Substitutions in a nanobody designed against LolA

The target is the outer membrane lipoprotein carrier protein LolA from Bacteroidaceae.

Target sequence: MKHIYLICLFIAASVFTYAGEDNRAKAILDQTAKAYREAGGINILFEGTQRGTLLLKGECFYLECGGVKSWFDGETQWSYVEENEEVTVSNPSPEELQSINPYALINSYTTLFNYQYGNRHAIKGKQGNEVILTPRRKSDIKSIVLFISDNYQPLHITINLVNGQVQEFRIVSYKTHQPYAETTFHFNPKQYPDAEVIDMR

Starting nanobody, numbered sequentially: QVQLVESGGGLVQAGGSLRLSCTASGRTFLLLRVAWFRQAPGKEREFLATVNFLLGTTYYMDSVKGRFTISRDKGKNTVYLQMDSLKPEDTAVYYCTAALGGIGPRYYWGQGTQVTVSS

All structures and effects on binding described here come from computational predictions, not measurements.

The first variant pairs I103F with R106M, both in CDR3, and is predicted to bind worse than the start. I103 sat among the target's hydrophobic F46, L63, C65 and F169, whereas phenylalanine only grazes S99 and I100. Methionine gives up arginine's contact with target V81 and salt bridge to E83, meeting T88 and M200 instead. The nanobody also repositions, and neither substitution can be blamed individually.

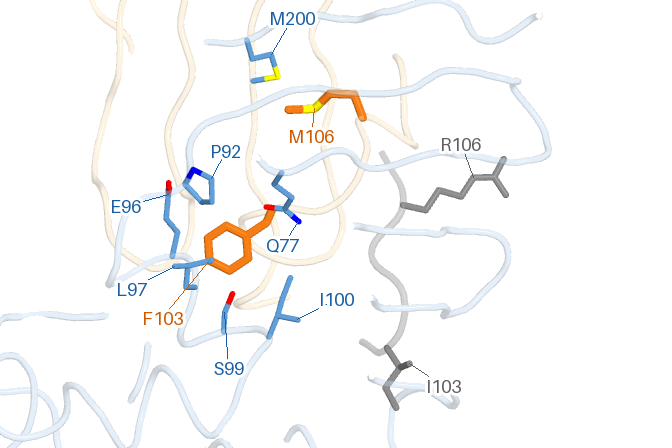
I103F and R106M near target S99, I100 and M200, with the old binder overlaid on the new pose, old side chains gray, new ones orange and target residues blue. Dashes in these pictures mark polar contacts in a single prediction; some don't hold up in repeat predictions, and the text doesn't count them.

N52E, in CDR2, also ranks worse than the start, which remains the running best. Asparagine hydrogen-bonded to target S93 and rested against E96. Glutamate loses both interactions and brings a negative charge close to target E95, a plausible source of repulsion.

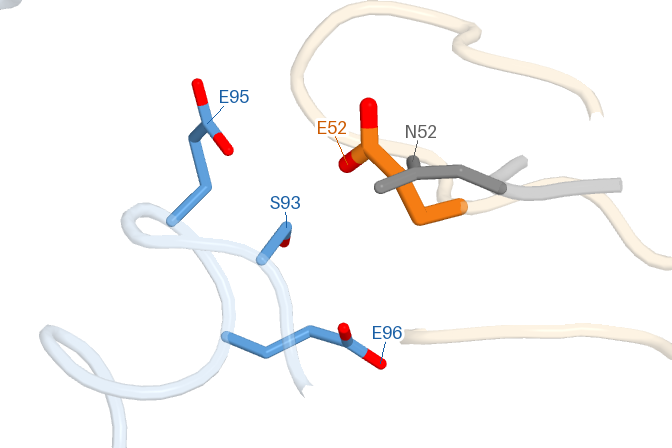
N52E beside target S93, E95 and E96.

Combining N52E with A99L in CDR3 raises predicted affinity, and this variant becomes the running best. Since N52E alone ranked worse, the gain points to A99L, at least alongside E52. The local contacts explain little: alanine had no consistent partner, and both new side chains merely brush target E96. Elsewhere, framework R45 gains a salt bridge and W109 a hydrogen bond, both to target E86, so the benefit may be indirect.

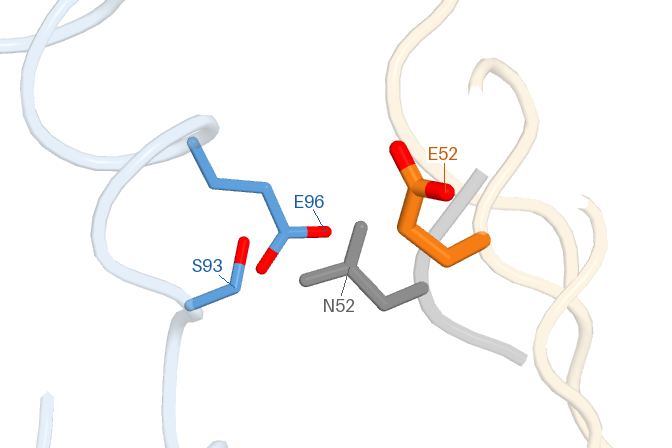
N52E with target S93 and E96.

With L30F in CDR1 and R106S, the design is expected to be a far weaker binder. L30 lay against target D140 and L161, and R106 against V68 and V81. The variant cannot be placed reliably on the target, so its contacts are unknown. Extra bulk at 30 or lost reach at 106 could be responsible.

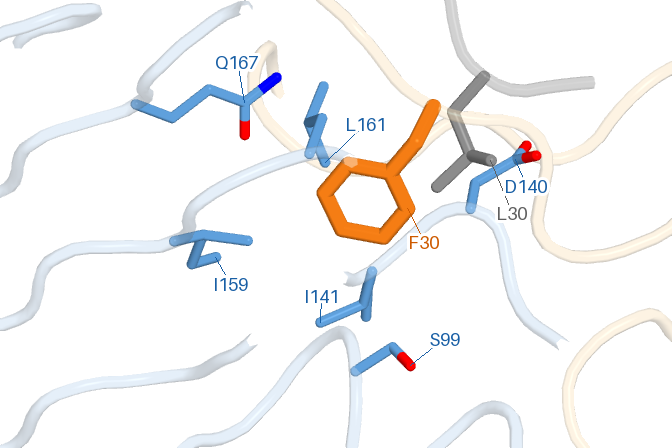
L30F near target D140, I141 and L161.

R33N in CDR1, together with I103W, ranks worse than the running best. The salt bridge from R33 to target E96 becomes a neutral hydrogen bond. Tryptophan keeps target F46 and F169 and reaches P102 and I157, but leaves L63 and trades a backbone hydrogen bond with Q167 for one with Q50. The large ring finds room, though the pair brings no net benefit.

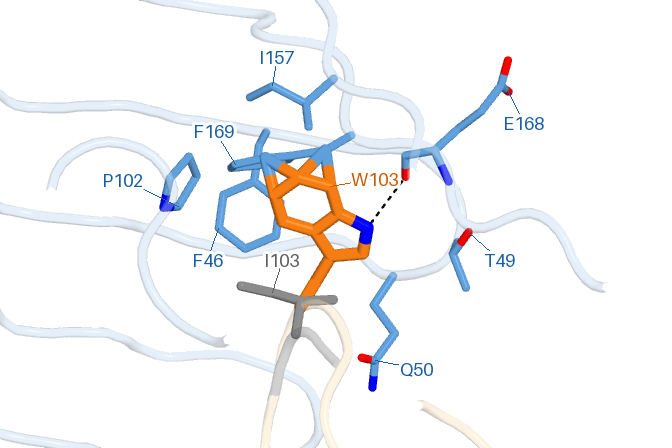
I103W among target F46, Q50, P102, I157 and F169.

Predicted affinity is far lower for L32M in CDR1 with Y107I in CDR3. L32 contacted target E96 and S99, while the Y107 ring covered T88 and M200. A short, branched isoleucine may replace that flat surface poorly, but no dependable complex emerges to show which substitution matters.

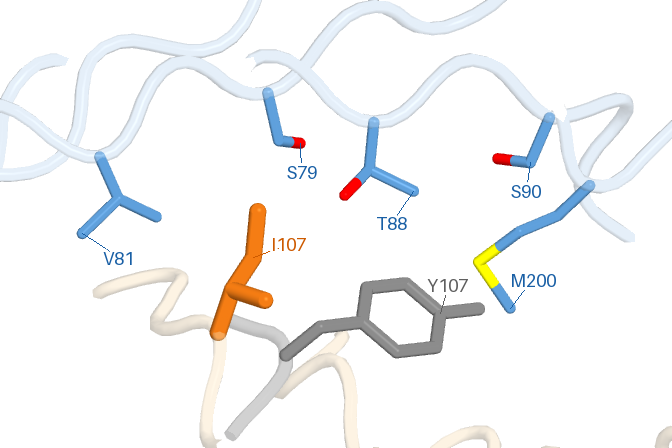
Y107I near target T88, S90 and M200.

P105Y, a single CDR3 substitution, is predicted to bind far worse. Tyrosine touches target I100 just as proline did, but the nanobody's G102 loses its backbone hydrogen bond with target S99, and its L30 separates from L161. The bulky ring probably disturbs how the loops settle.

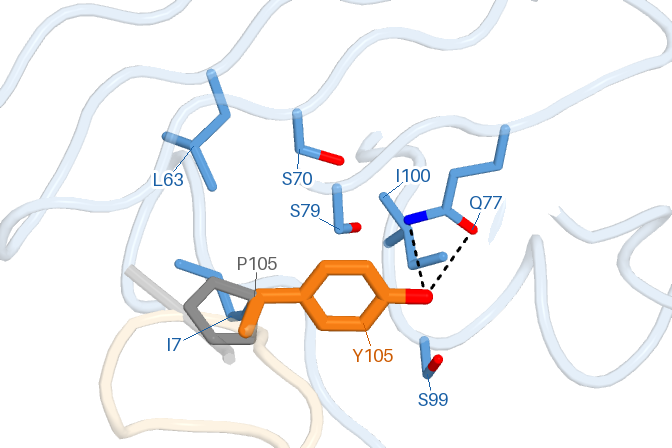
P105Y among target L63, S70, S99 and I100.

The CDR3 pair G104S and Y107N ranks far worse. G104 only skimmed target L63 and C65; serine hydrogen-bonds to Q50 and the C65 backbone and touches V68. Asparagine hydrogen-bonds to target T88 but gives up tyrosine's contact with M200. The nanobody shifts, with L30, L32 and framework F37 parting from target L161, S99 and M200, respectively. The new hydrogen bonds apparently cannot offset the lost packing.

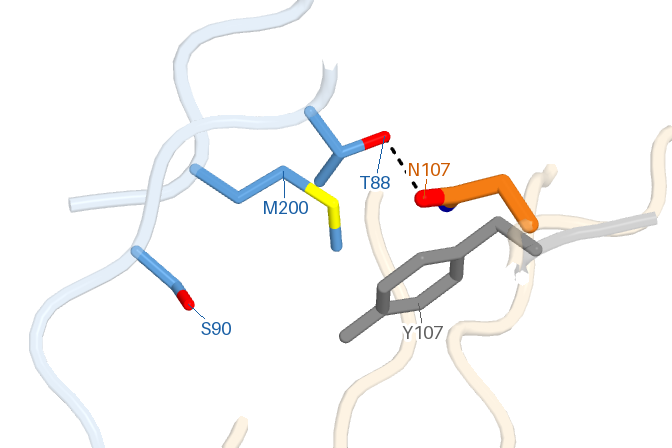
Y107N beside target T88, S90 and M200.

A far weaker binder is also expected from L54R in CDR2 with R106Y. L54 lightly touched target K138 and S139, so arginine there could meet an unfavorable positive charge. Tyrosine replaces the flexible, charged R106 that lay along target V68 and V81. Without a trustworthy model of the complex, either explanation is tentative.

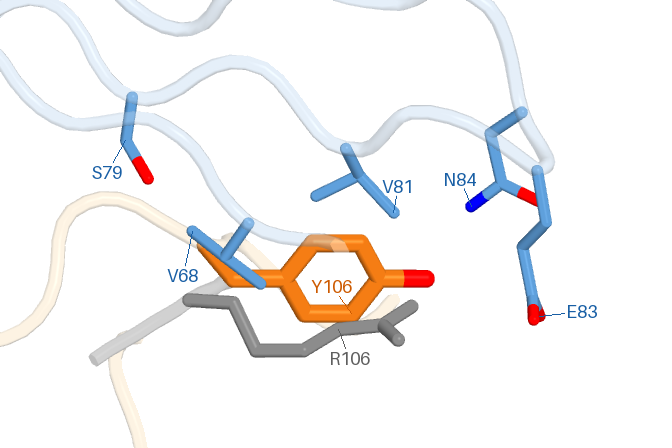
R106Y near target V68, V81 and E83, with the variant superimposed on the earlier design's pose.

R33L with Y107F gives far lower predicted affinity and again no reliable binding arrangement. Leucine cannot reproduce the salt bridge from R33 to target E96, while phenylalanine removes only the hydroxyl from the ring that met T88 and M200. The lost charge is the more drastic chemical change, but this variant does not isolate it.

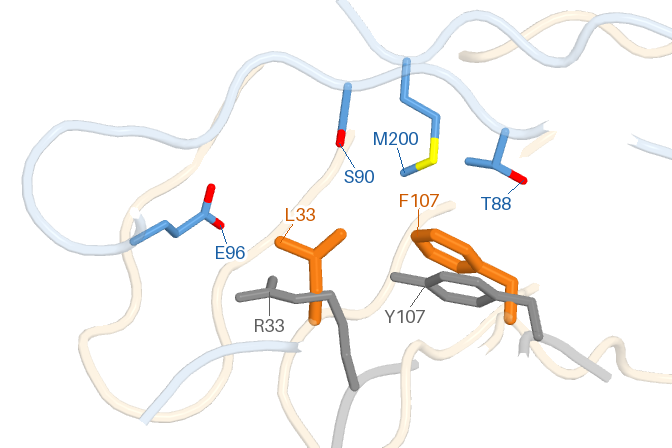
R33L and Y107F with target E96, T88 and M200.

T28I in CDR1 plus L54D is predicted to bind better, and both substitutions enter the running best. Where threonine scarcely reached target Q165, I28 makes a hydrogen bond to it involving the backbone. Aspartate, like leucine, only brushes target K138 and S139, though its charge may suit a loop bearing R137 and K138. The credit cannot be divided between them.

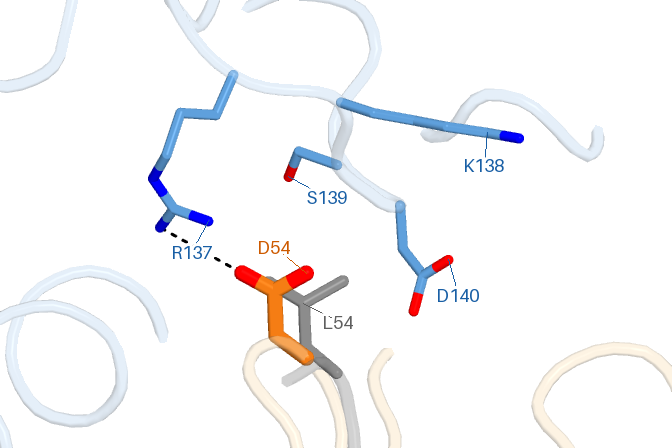
L54D beside target R137, K138, S139 and D140.

On its own, R106N ranks far worse. In the running best, arginine stretches across target V68 and V81 to a salt bridge with E83. The shorter, neutral asparagine loses all of this and touches I100 instead, while the nanobody's I103 loses packing with target Q50 and Q167. Length and charge both seem useful here, consistent with the poor showing of variants carrying methionine, serine or tyrosine.

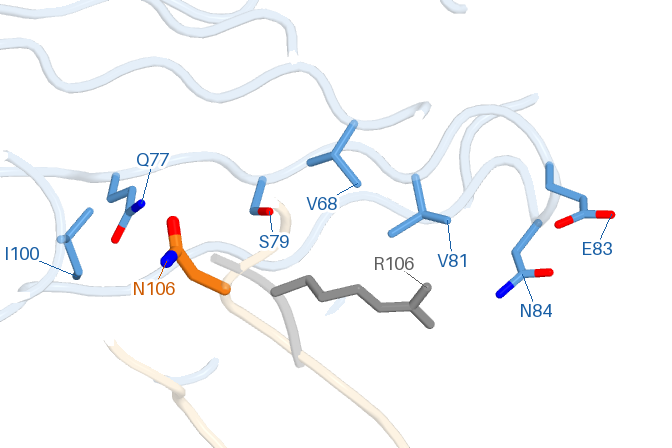
R106N among target V68, V81, E83 and I100.

I103M leaves predicted affinity about unchanged, and isoleucine is retained. Methionine preserves contact with target F46 and F169 and adds C65, but gives up T49, Q50 and Q167, including the backbone hydrogen bonds. This hydrophobic site appears to accept either flexible or branched nonpolar side chains of similar size.

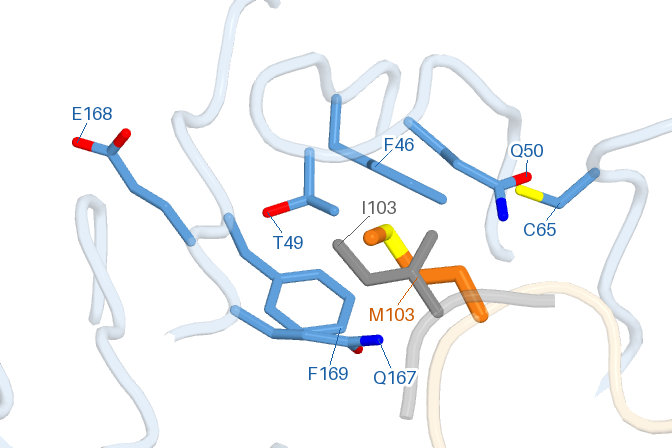
I103M among target F46, Q50, C65, Q167 and F169.

F29V in CDR1 with P105M is expected to bind more weakly. F29 spread over target I159, L161, Q165, V166 and Q167, of which the smaller valine retains only Q167. Methionine keeps proline's contact with target I100 but not L63, and the nanobody's I103 detaches from Q167. Either substitution could account for the decline.

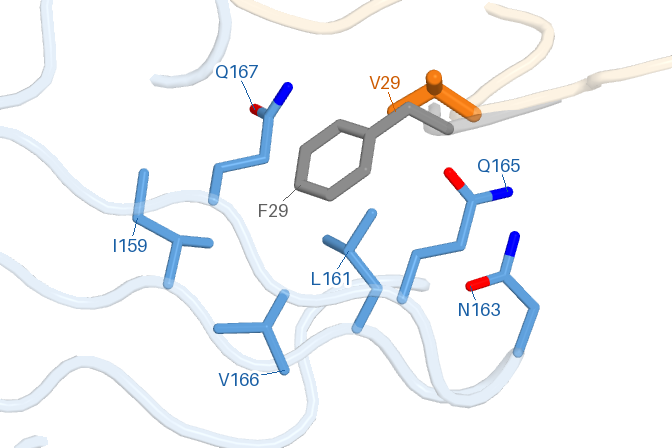
F29V near target I159, L161, Q165, V166 and Q167.

The variant joining L55G in CDR2 to Y107F ranks worse. Glycine loses leucine's contact with target E95, whereas phenylalanine still lies against T88 and M200. That hints at a cost from removing L55, although the tyrosine hydroxyl may also matter. Because this variant keeps its place on the target, R33L looks the likelier cause of the earlier large drop with Y107F.

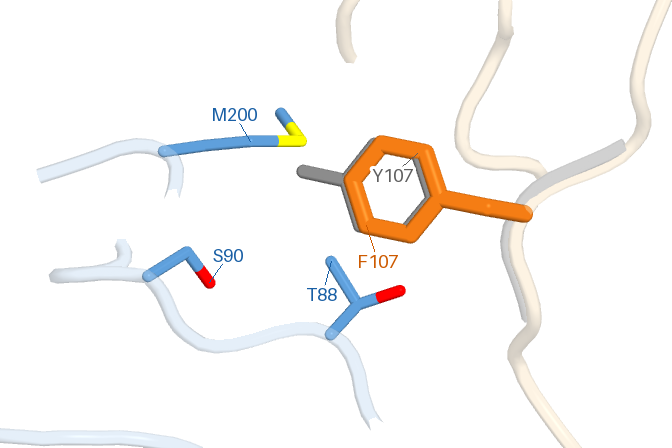
Y107F beside target T88, S90 and M200.

With P105G alone, predicted affinity is higher, making this the running best. Glycine gives up proline's contacts with target L63 and I100 and hardly touches V68 and S79. However, the nanobody's G102 gains a backbone hydrogen bond to target S99 and its L99 settles against E96, though I103 loses packing with Q167. Given the poorer tyrosine and methionine variants, less bulk and more backbone freedom probably help CDR3 fit.

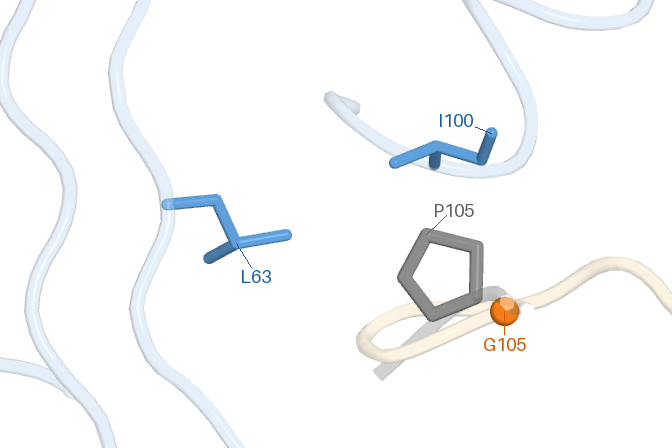
P105G near target L63 and I100.

The best design overall carries T28I, N52E, L54D, A99L and P105G. It ranks far better than the start, and its interface is predicted with confidence.

Final nanobody: QVQLVESGGGLVQAGGSLRLSCTASGRIFLLLRVAWFRQAPGKEREFLATVEFDLGTTYYMDSVKGRFTISRDKGKNTVYLQMDSLKPEDTAVYYCTALLGGIGGRYYWGQGTQVTVSS

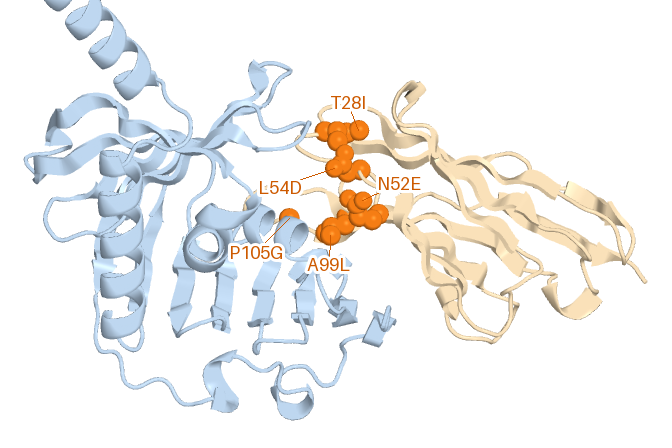
The final complex, with the target pale blue, the nanobody pale orange and side chains differing from the start as orange spheres.

The predictions favor a binder that combines hydrophobic packing with well-placed charges. In CDR3, they favor isoleucine or methionine at 103 against target F46 and F169, glycine at 105, and an aromatic ring, preferably tyrosine, at 107 over T88 and M200. Leucine at 99 helps in the presence of E52. R106, spanning target V68 and V81 to reach E83, has the clearest support as a side chain to preserve.

Outside CDR3, the favored design lays F29 and L30 against the target surface around L161, and framework F37, F47 and W109 against the patch formed by I198 and M200. Its R33 pairs with target E96, R45 with E86 and E196, and D54 with R137. The predictions argue against bulk at 105, shortening and neutralizing 106, and introducing N52E alone. More tentatively, since these substitutions came in pairs, they discourage removing the charge at 33, making 54 positive, or losing the rings at 29 and 107.